Designing a minibinder against a bacterial globin

A tryptophan sits on a helix of the target, a globin from the Terrabacteria group, with a glutamate and an arginine close by. That helix and a loop near the end of the chain form the site for a 72-residue minibinder. All structures and binding effects described here are computed, and none has been measured.

Target sequence: MGEEKQIPNLYEWAGGEATFQNLTATFYGKVLDDPLLRPLFIGMAQEHPKRVAWCLSEVFGGPKNYTEQRGGHRHLLEEHLHRHLSEQQRARWVSLLMETADEIGMPADPEFRAAFVSYIEWGSRIALSVSQPGVEIGEDLDPMPSWDWIVKPSVE

Starting binder: MEEYDFSGLSKSLREYLERLIRRYENGDYGYSEQQLFILMGLAREFDRMKKPDLARFVFEILRKAMEYRRRR

The two are predicted to dock like this:
């Protein structure tokens, strides 16, 4: 009698909903103390950290709460319209998030970390692009992005 | 020389890196956009793990892959 060995998706490997809620709650506390990022987020909705956690969770294979509760990919892009983000702000956002991931003890294996940060770099660049003046969001959008393992960790 | 420090890396990651090395030696630079971002992530992690030779190699792959895409 043998049990099938399965690799968790990125969401499960990270620790599920509790981990992503902790990540964004901790992160946005730091954002409000960061001179470069604070002006962008000082007026954010109280629910903003939870909504980001839903987005990240869904992207990494968790529940589709962002799609079901917030309108999915179109809404995600619309949140960035007209914000005039800078590359310096984007890069700081990414680095501070990754520092926070370390602080709360998210998995340190390079397979996970590489997959995690690769989405963060990709997604933040989309957000930067959409935030520029004159950008319009088209009618025919793909679904929410989906990110999976490229190099799966070893399973015994 | 090209003596990469694979210490502490899983078997799966070592096999993946060996495939990257072989592709590079064969001039095979056709990576998808997602694969390029994964490579960027790996290079960041190798740098963080104090494996600068691996990080530099992965960045070299990225450089070649971007040149390849521009020729398209």
């Amino acid at each position: 009698m043998g049990e099938e060995k399965q690799i968790p998706n990125l969401y499960e490997w990270a620790g599920g909903e509790a981990t992503f809620q902790n990540l964004t709650a901790t992160f946005y506390g730091k954002v409000l103390d960061d001179p470069l990022l604070r002006p962008l987020f000082i007026g954010m909705a109280q629910e903003h950290p939870k909504r980001v956690a839903w987005c990240l969770s869904e992207v990494f294979g968790g529940p589709k709460n962002y799609t079901e509760q917030r309108g999915g990919h179109r809404h995600l892009l619309e949140e960035h319209l007209h914000r005039h983000l800078s590359e310096q702000q984007r890069a700081r956002w990414v680095s501070l998030l990754m520092e926070t991931a370390d602080e709360i003890g998210m998995p340190a294996d390079p397979e996970f970390r590489a997959a995690f940060v690769s989405y963060i770099e990709w997604g933040s660049r989309i957000a930067l692009s959409v935030s520029q003046p004159g950008v319009e969001i088209g009618e025919d959008l793909d679904p929410m992005p989906s990110w999976d393992w490229i190099v799966k960790p070893s399973v015994e | 020389m090209e003596e990469y420090d694979f210490s502490g890396l899983s078997k799966s990651l070592r096999e993946y890196l060996e495939r990257l090395i072989r592709r590079y030696e064969n001039g095979d630079y056709g990576y998808s956009e997602q694969q390029l971002f994964i490579l960027m992530g790996l290079a960041r992690e190798f740098d963080r793990m104090k494996k600068p030779d691996l990080a530099r190699f992965v960045f070299e792959i990225l450089r070649k892959a971007m040149e390849y895409r521009r020729r398209r």

The binder's second helix lies against the target helix spanning P110 to R125, while its first helix reaches the target loop around I150 and V151. Residues numbered above 72 always belong to the target, and the rest to the binder. Each step edits the reference, the best design so far.

1. What does Q34H+L42F+E45L do to the starting design? It is predicted to impair binding severely. In the reference, these second-helix residues touch target W147, A114 and R113 respectively, and E45 forms a salt bridge with R113. Leucine cannot pair with a charge, but the variant has no reliable pose, so the cause stays open. The edits are dropped.

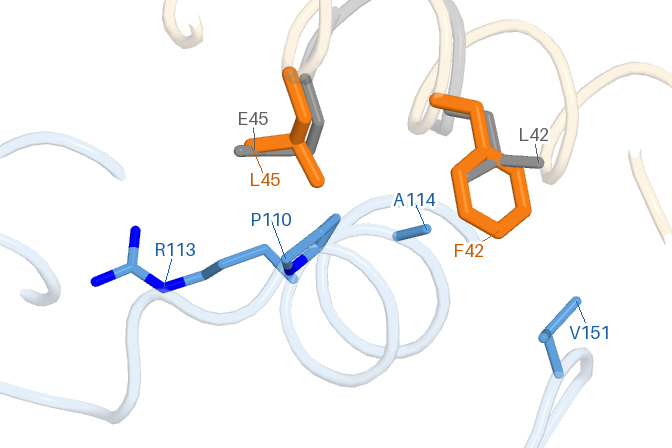
E45L and L42F near target P110, R113, A114 and V151, with old side chains gray, new ones orange and target residues blue. These views use one predicted model apiece and draw its polar contacts as dashes; the text counts only contacts that most of the models share.

2. How does S10H, in a binder loop, fare? A large drop in affinity is expected, and serine stays. Histidine rests against target E111 and P153 but loses serine's hydrogen bond to E111. The backbones of K11 and S12 gain hydrogen bonds to target S154, while the E45 salt bridge disappears. A small hydrogen-bonding side chain seems to suit this spot better.

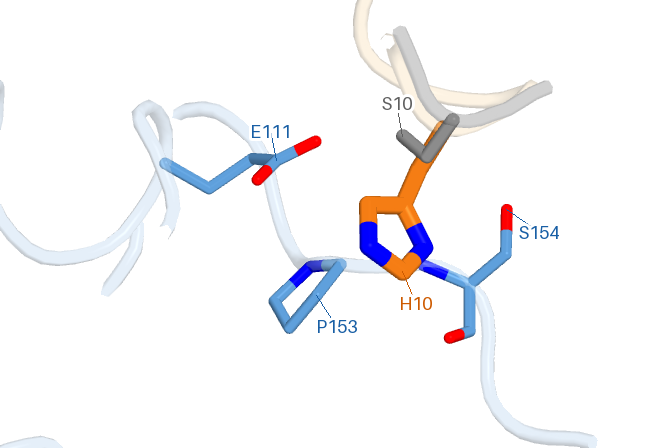
S10H beside target E111, P153 and S154.

3. What happens with E45Y alone? It is predicted to impair binding greatly and is discarded. Glutamate lies against target R113 and complements its charge, whereas tyrosine is neutral and bulky. Either difference could matter, but no dependable pose emerges to tell them apart.

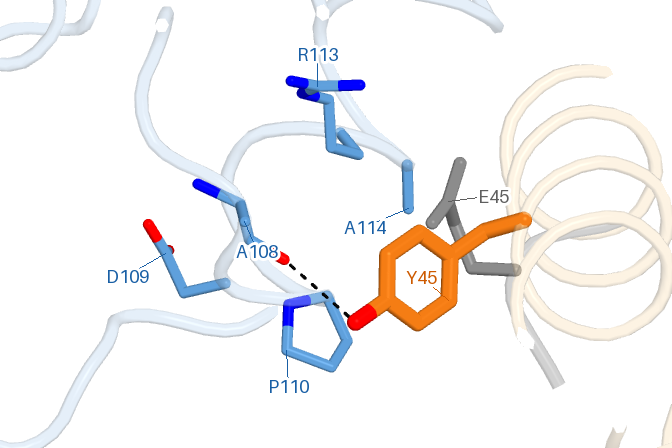
E45Y near target P110, R113 and A114.

4. What about Q34A+F37Y+E45N? This set is expected to reduce affinity sharply, so the reference stands. It shortens the side chain touching target W147, adds a hydroxyl to the ring covering S118, E121, W122 and R125, and removes the charge facing R113. With the pose uncertain, no single edit can be blamed.

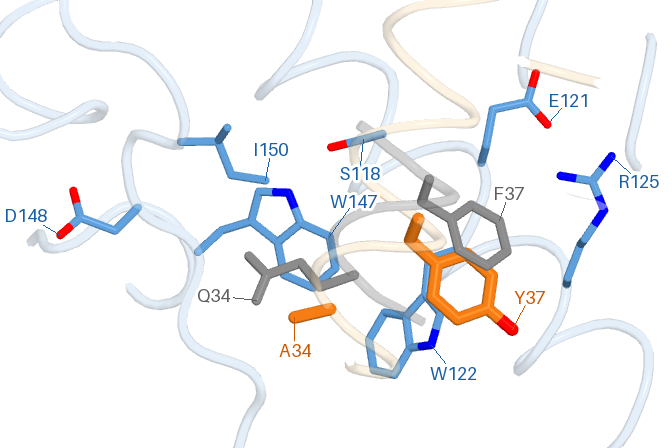
F37Y and Q34A near target S118, E121, W122, R125 and W147.

5. What does I38Y do in the middle of the second helix? It is predicted to improve binding and becomes the reference. Isoleucine touches target A115, S118 and I150. Tyrosine gives up S118 but adds A114 and V151, probably spanning the nonpolar surface between the target's helix and loop more fully. Binder E33 gains a hydrogen bond to W122, and the E45 salt bridge is lost, so that bridge appears dispensable here.

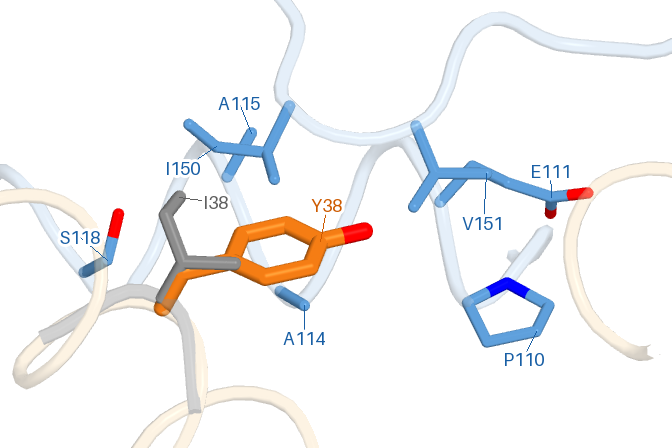
I38Y among target A114, A115, S118, I150 and V151.

6. How does M40W compare? Predicted affinity is about the same, and methionine is kept. Tryptophan trades contact with target R125 for V117 while still touching E121, and the E45 salt bridge returns. The extra bulk seems to fit without adding much.

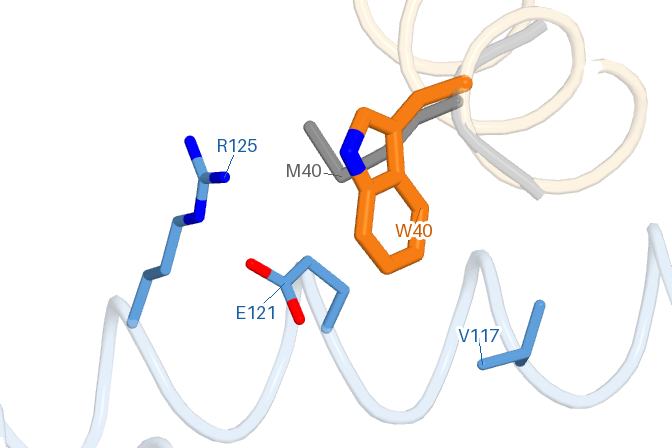
M40W beside target V117, E121 and R125.

7. What follows from F37M+Y38E+M40K? Binding is predicted to be heavily impaired, and the set is dropped. M37 retains only target E121 and W122, E38 touches only I150, and K40 brings a positive charge near R125. Binder E33 also leaves W122, and L42 leaves A114. Lost ring packing and poorly placed charges may both contribute.

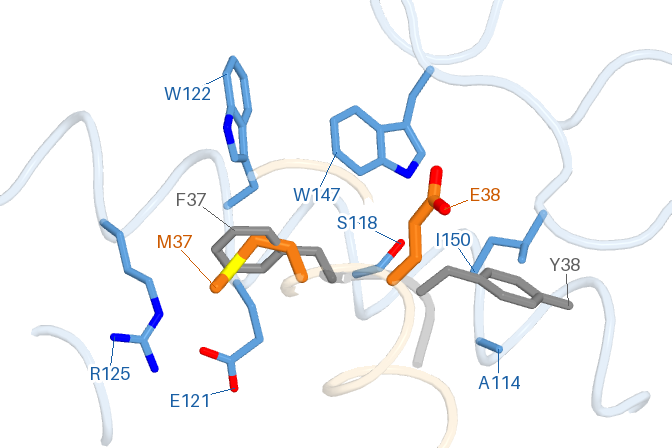
F37M and Y38E near target A114, E121, W122, R125 and I150.

8. What is the effect of S12L+E33L+F37L? The leucines are expected to reduce affinity and are not kept. L12, like serine, only grazes the target loop. L33 loses the hydrogen bond and packing with target W122. L37 touches W122 and W147 but abandons S118, E121 and R125, while binder Q34 and M40 lose contacts too. The thinner coverage around W122 is a plausible cause.

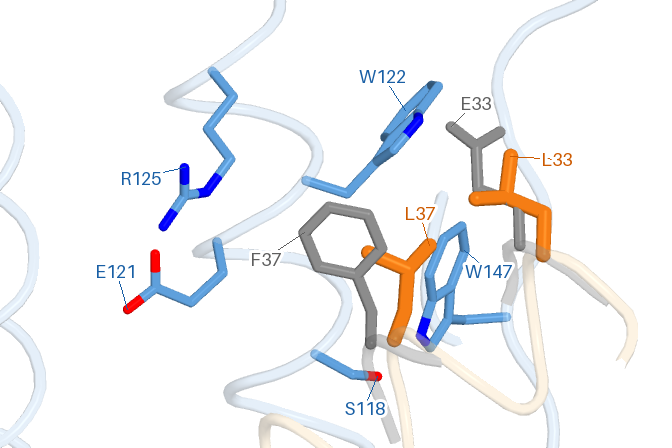
F37L and E33L near target S118, E121, W122, R125 and W147.

9. And F37T by itself? It is predicted to impair binding, so phenylalanine stays. Threonine touches target S118, W122 and W147 but no longer E121 or R125. Binder E33 loses its hold on W122, and Q34 on W147. The broad phenyl ring likely covers this patch, and supports its neighbours, in a way threonine cannot.

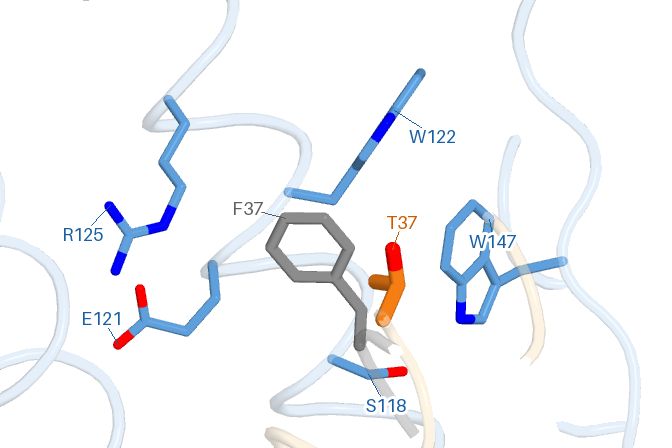
F37T beside target S118, E121, W122, R125 and W147.

10. What does R44L change? Expected affinity hardly moves, and the reference is retained. Arginine lies against target V117 and forms a salt bridge with E121, whereas leucine only brushes both. The E33 hydrogen bond goes as well. Salt bridges exposed to water often contribute little, which may apply here.

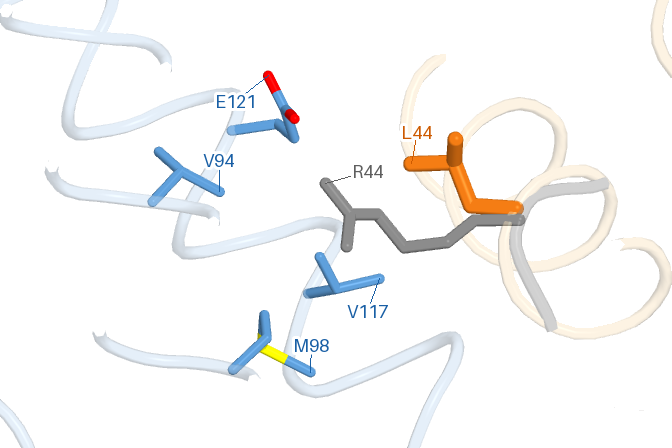
R44L near target V117 and E121.

11. How does the polar alternative, R44N, fare? It too leaves predicted binding essentially unchanged and is not adopted. Asparagine makes no lasting contact with the target, although E45 regains its bridge to R113. Together with step 10, this suggests that the pairing with target E121 is optional.

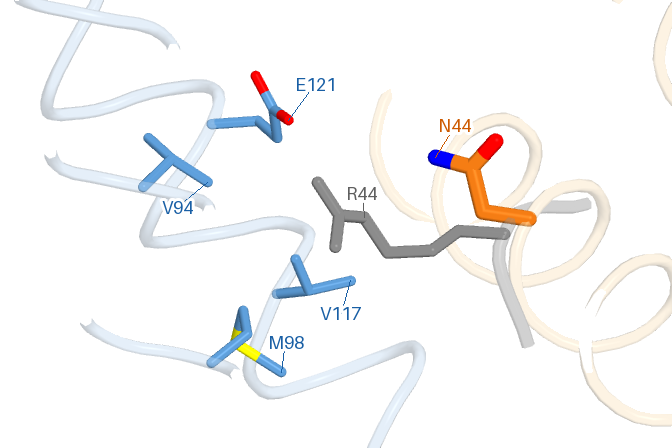
R44N near target V117 and E121.

12. What about M49Q, further along the second helix? No real change in affinity is expected, and methionine remains. Methionine rests on target P110, while the more polar glutamine just skims A108 and P110. This peripheral contact seems to carry little weight.

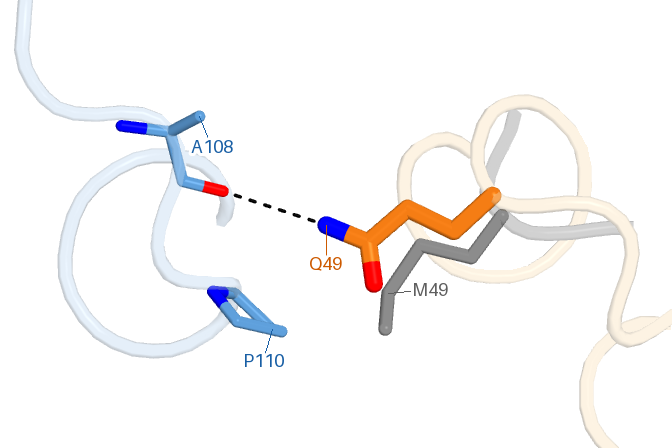
M49Q beside target A108 and P110.

13. What does D53E do on the third helix? Predicted binding stays level, so the edit is set aside. Neither acid makes steady contact with the target, which fits a neutral result. The E33 hydrogen bond to target W122 disappears, again without evident cost.

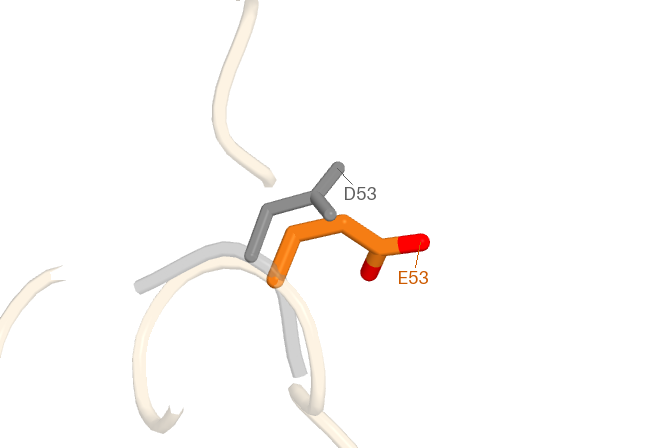
D53E, with no target residue close enough to be drawn.

14. How does the aromatic set F37Y+L42Y+M49F perform? It is expected to reduce affinity greatly and is discarded. Y37 keeps phenylalanine's partners, Y42 adds target E111 and V151 to A114, and F49 leaves P110. Binder Y38 loses A114 and V151, instead forming hydrogen bonds to W147 and the D148 backbone. Y42 may be crowding Y38 out of place, though the edits are not tested separately.

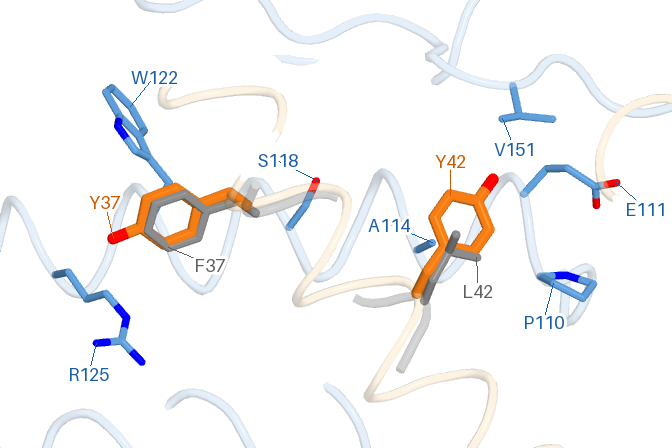
F37Y and L42Y near target E111, A114, W122, R125 and V151.

15. What comes of S10A+G41L+E45R? A severe loss of binding is predicted, and none of the edits is kept. Alanine cannot make the hydrogen bond to target E111, leucine adds bulk where glycine barely meets A114 and V117, and arginine puts a like charge by R113. These remain possible causes, since the variant's pose is unresolved.

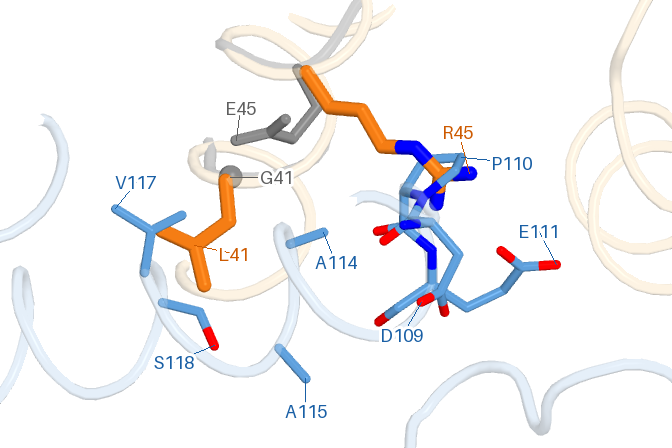
E45R and G41L laid onto the reference's pose, near target E111, A114, V117 and S118.

16. What does S12P+Y38F+G41A bring? The combination is expected to enhance affinity and becomes the reference. P12 settles against target S154, which serine only grazed. F38 keeps tyrosine's partners without the hydroxyl. A41 packs against A114, V117 and S118, plausibly filling a small gap while steadying the helix. E45 regains its bridge to R113, while R44 leaves V117 and nears the like-charged R125. The gain cannot be assigned to one edit.

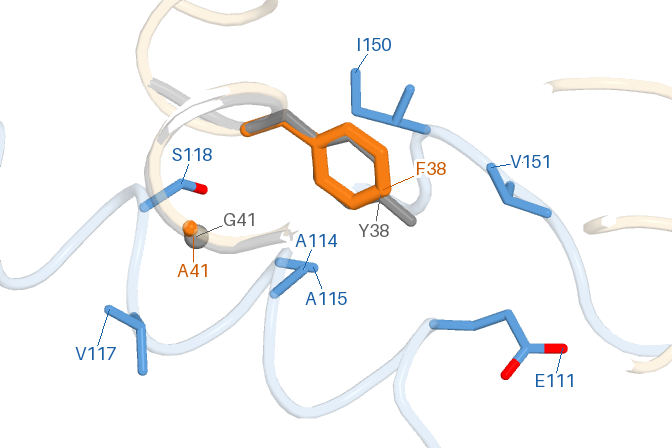
Y38F and G41A among target A114, A115, V117, S118, I150 and V151.

17. What is the result of P12Y+F38I+E45Q? It is predicted to impair binding drastically, so the reference holds. The edits replace the proline against target S154, remove the ring between A114 and V151, and neutralize the partner of R113. Losing the ring would be costly by the logic of step 5, but there is no trustworthy pose to confirm it.

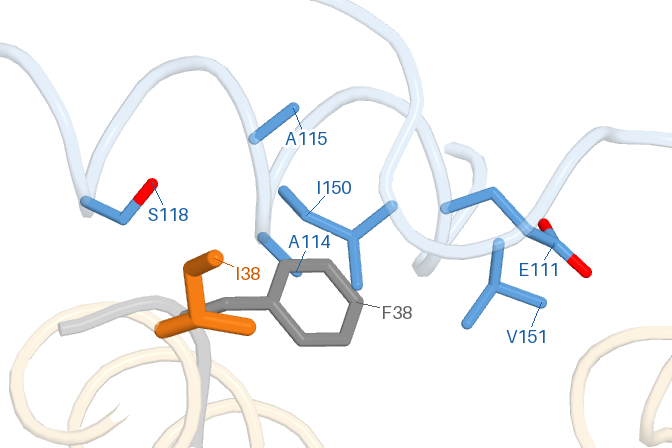
F38I near target A114, A115, I150 and V151.

The best design comes from step 16 and differs from the start by S12P+I38F+G41A. It is predicted to bind far better than the starting design, with a confidently modelled interface.

Best binder: MEEYDFSGLSKPLREYLERLIRRYENGDYGYSEQQLFFLMALAREFDRMKKPDLARFVFEILRKAMEYRRRR

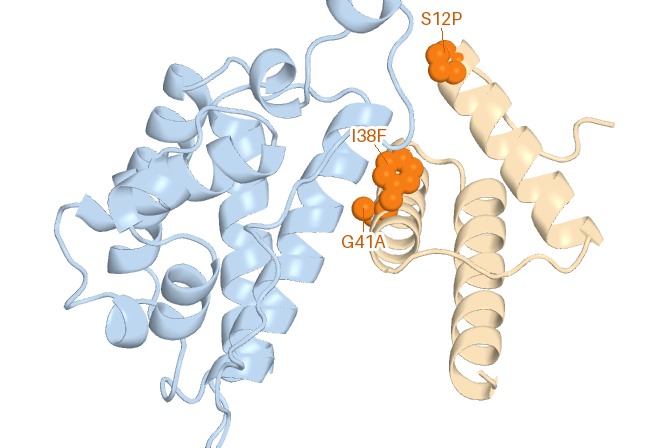
The whole final complex, with the target pale blue, the binder pale orange and the side chains that differ from the start as orange spheres.

The predictions favor an interface centred on two aromatic rings in the binder's second helix. Position 37 wants phenylalanine over target S118, E121, W122 and R125. Position 38 wants phenylalanine or tyrosine linking target A114 and A115 with I150 and V151. Alanine at 41 and proline at 12 are favored as part of a set with F38. Serine at 10 suits target E111, and glutamate is the safest choice at 45, facing R113, even though its salt bridge comes and goes.

Binder positions 40, 44, 49 and 53 tolerate the single edits tried, with no predicted gain. The predictions argue against threonine at 37, histidine at 10 and tyrosine at 45. On weaker evidence from combined edits, they also discourage a charge at 38, large side chains at 41 and 42, and positive charges beside target R113 or R125.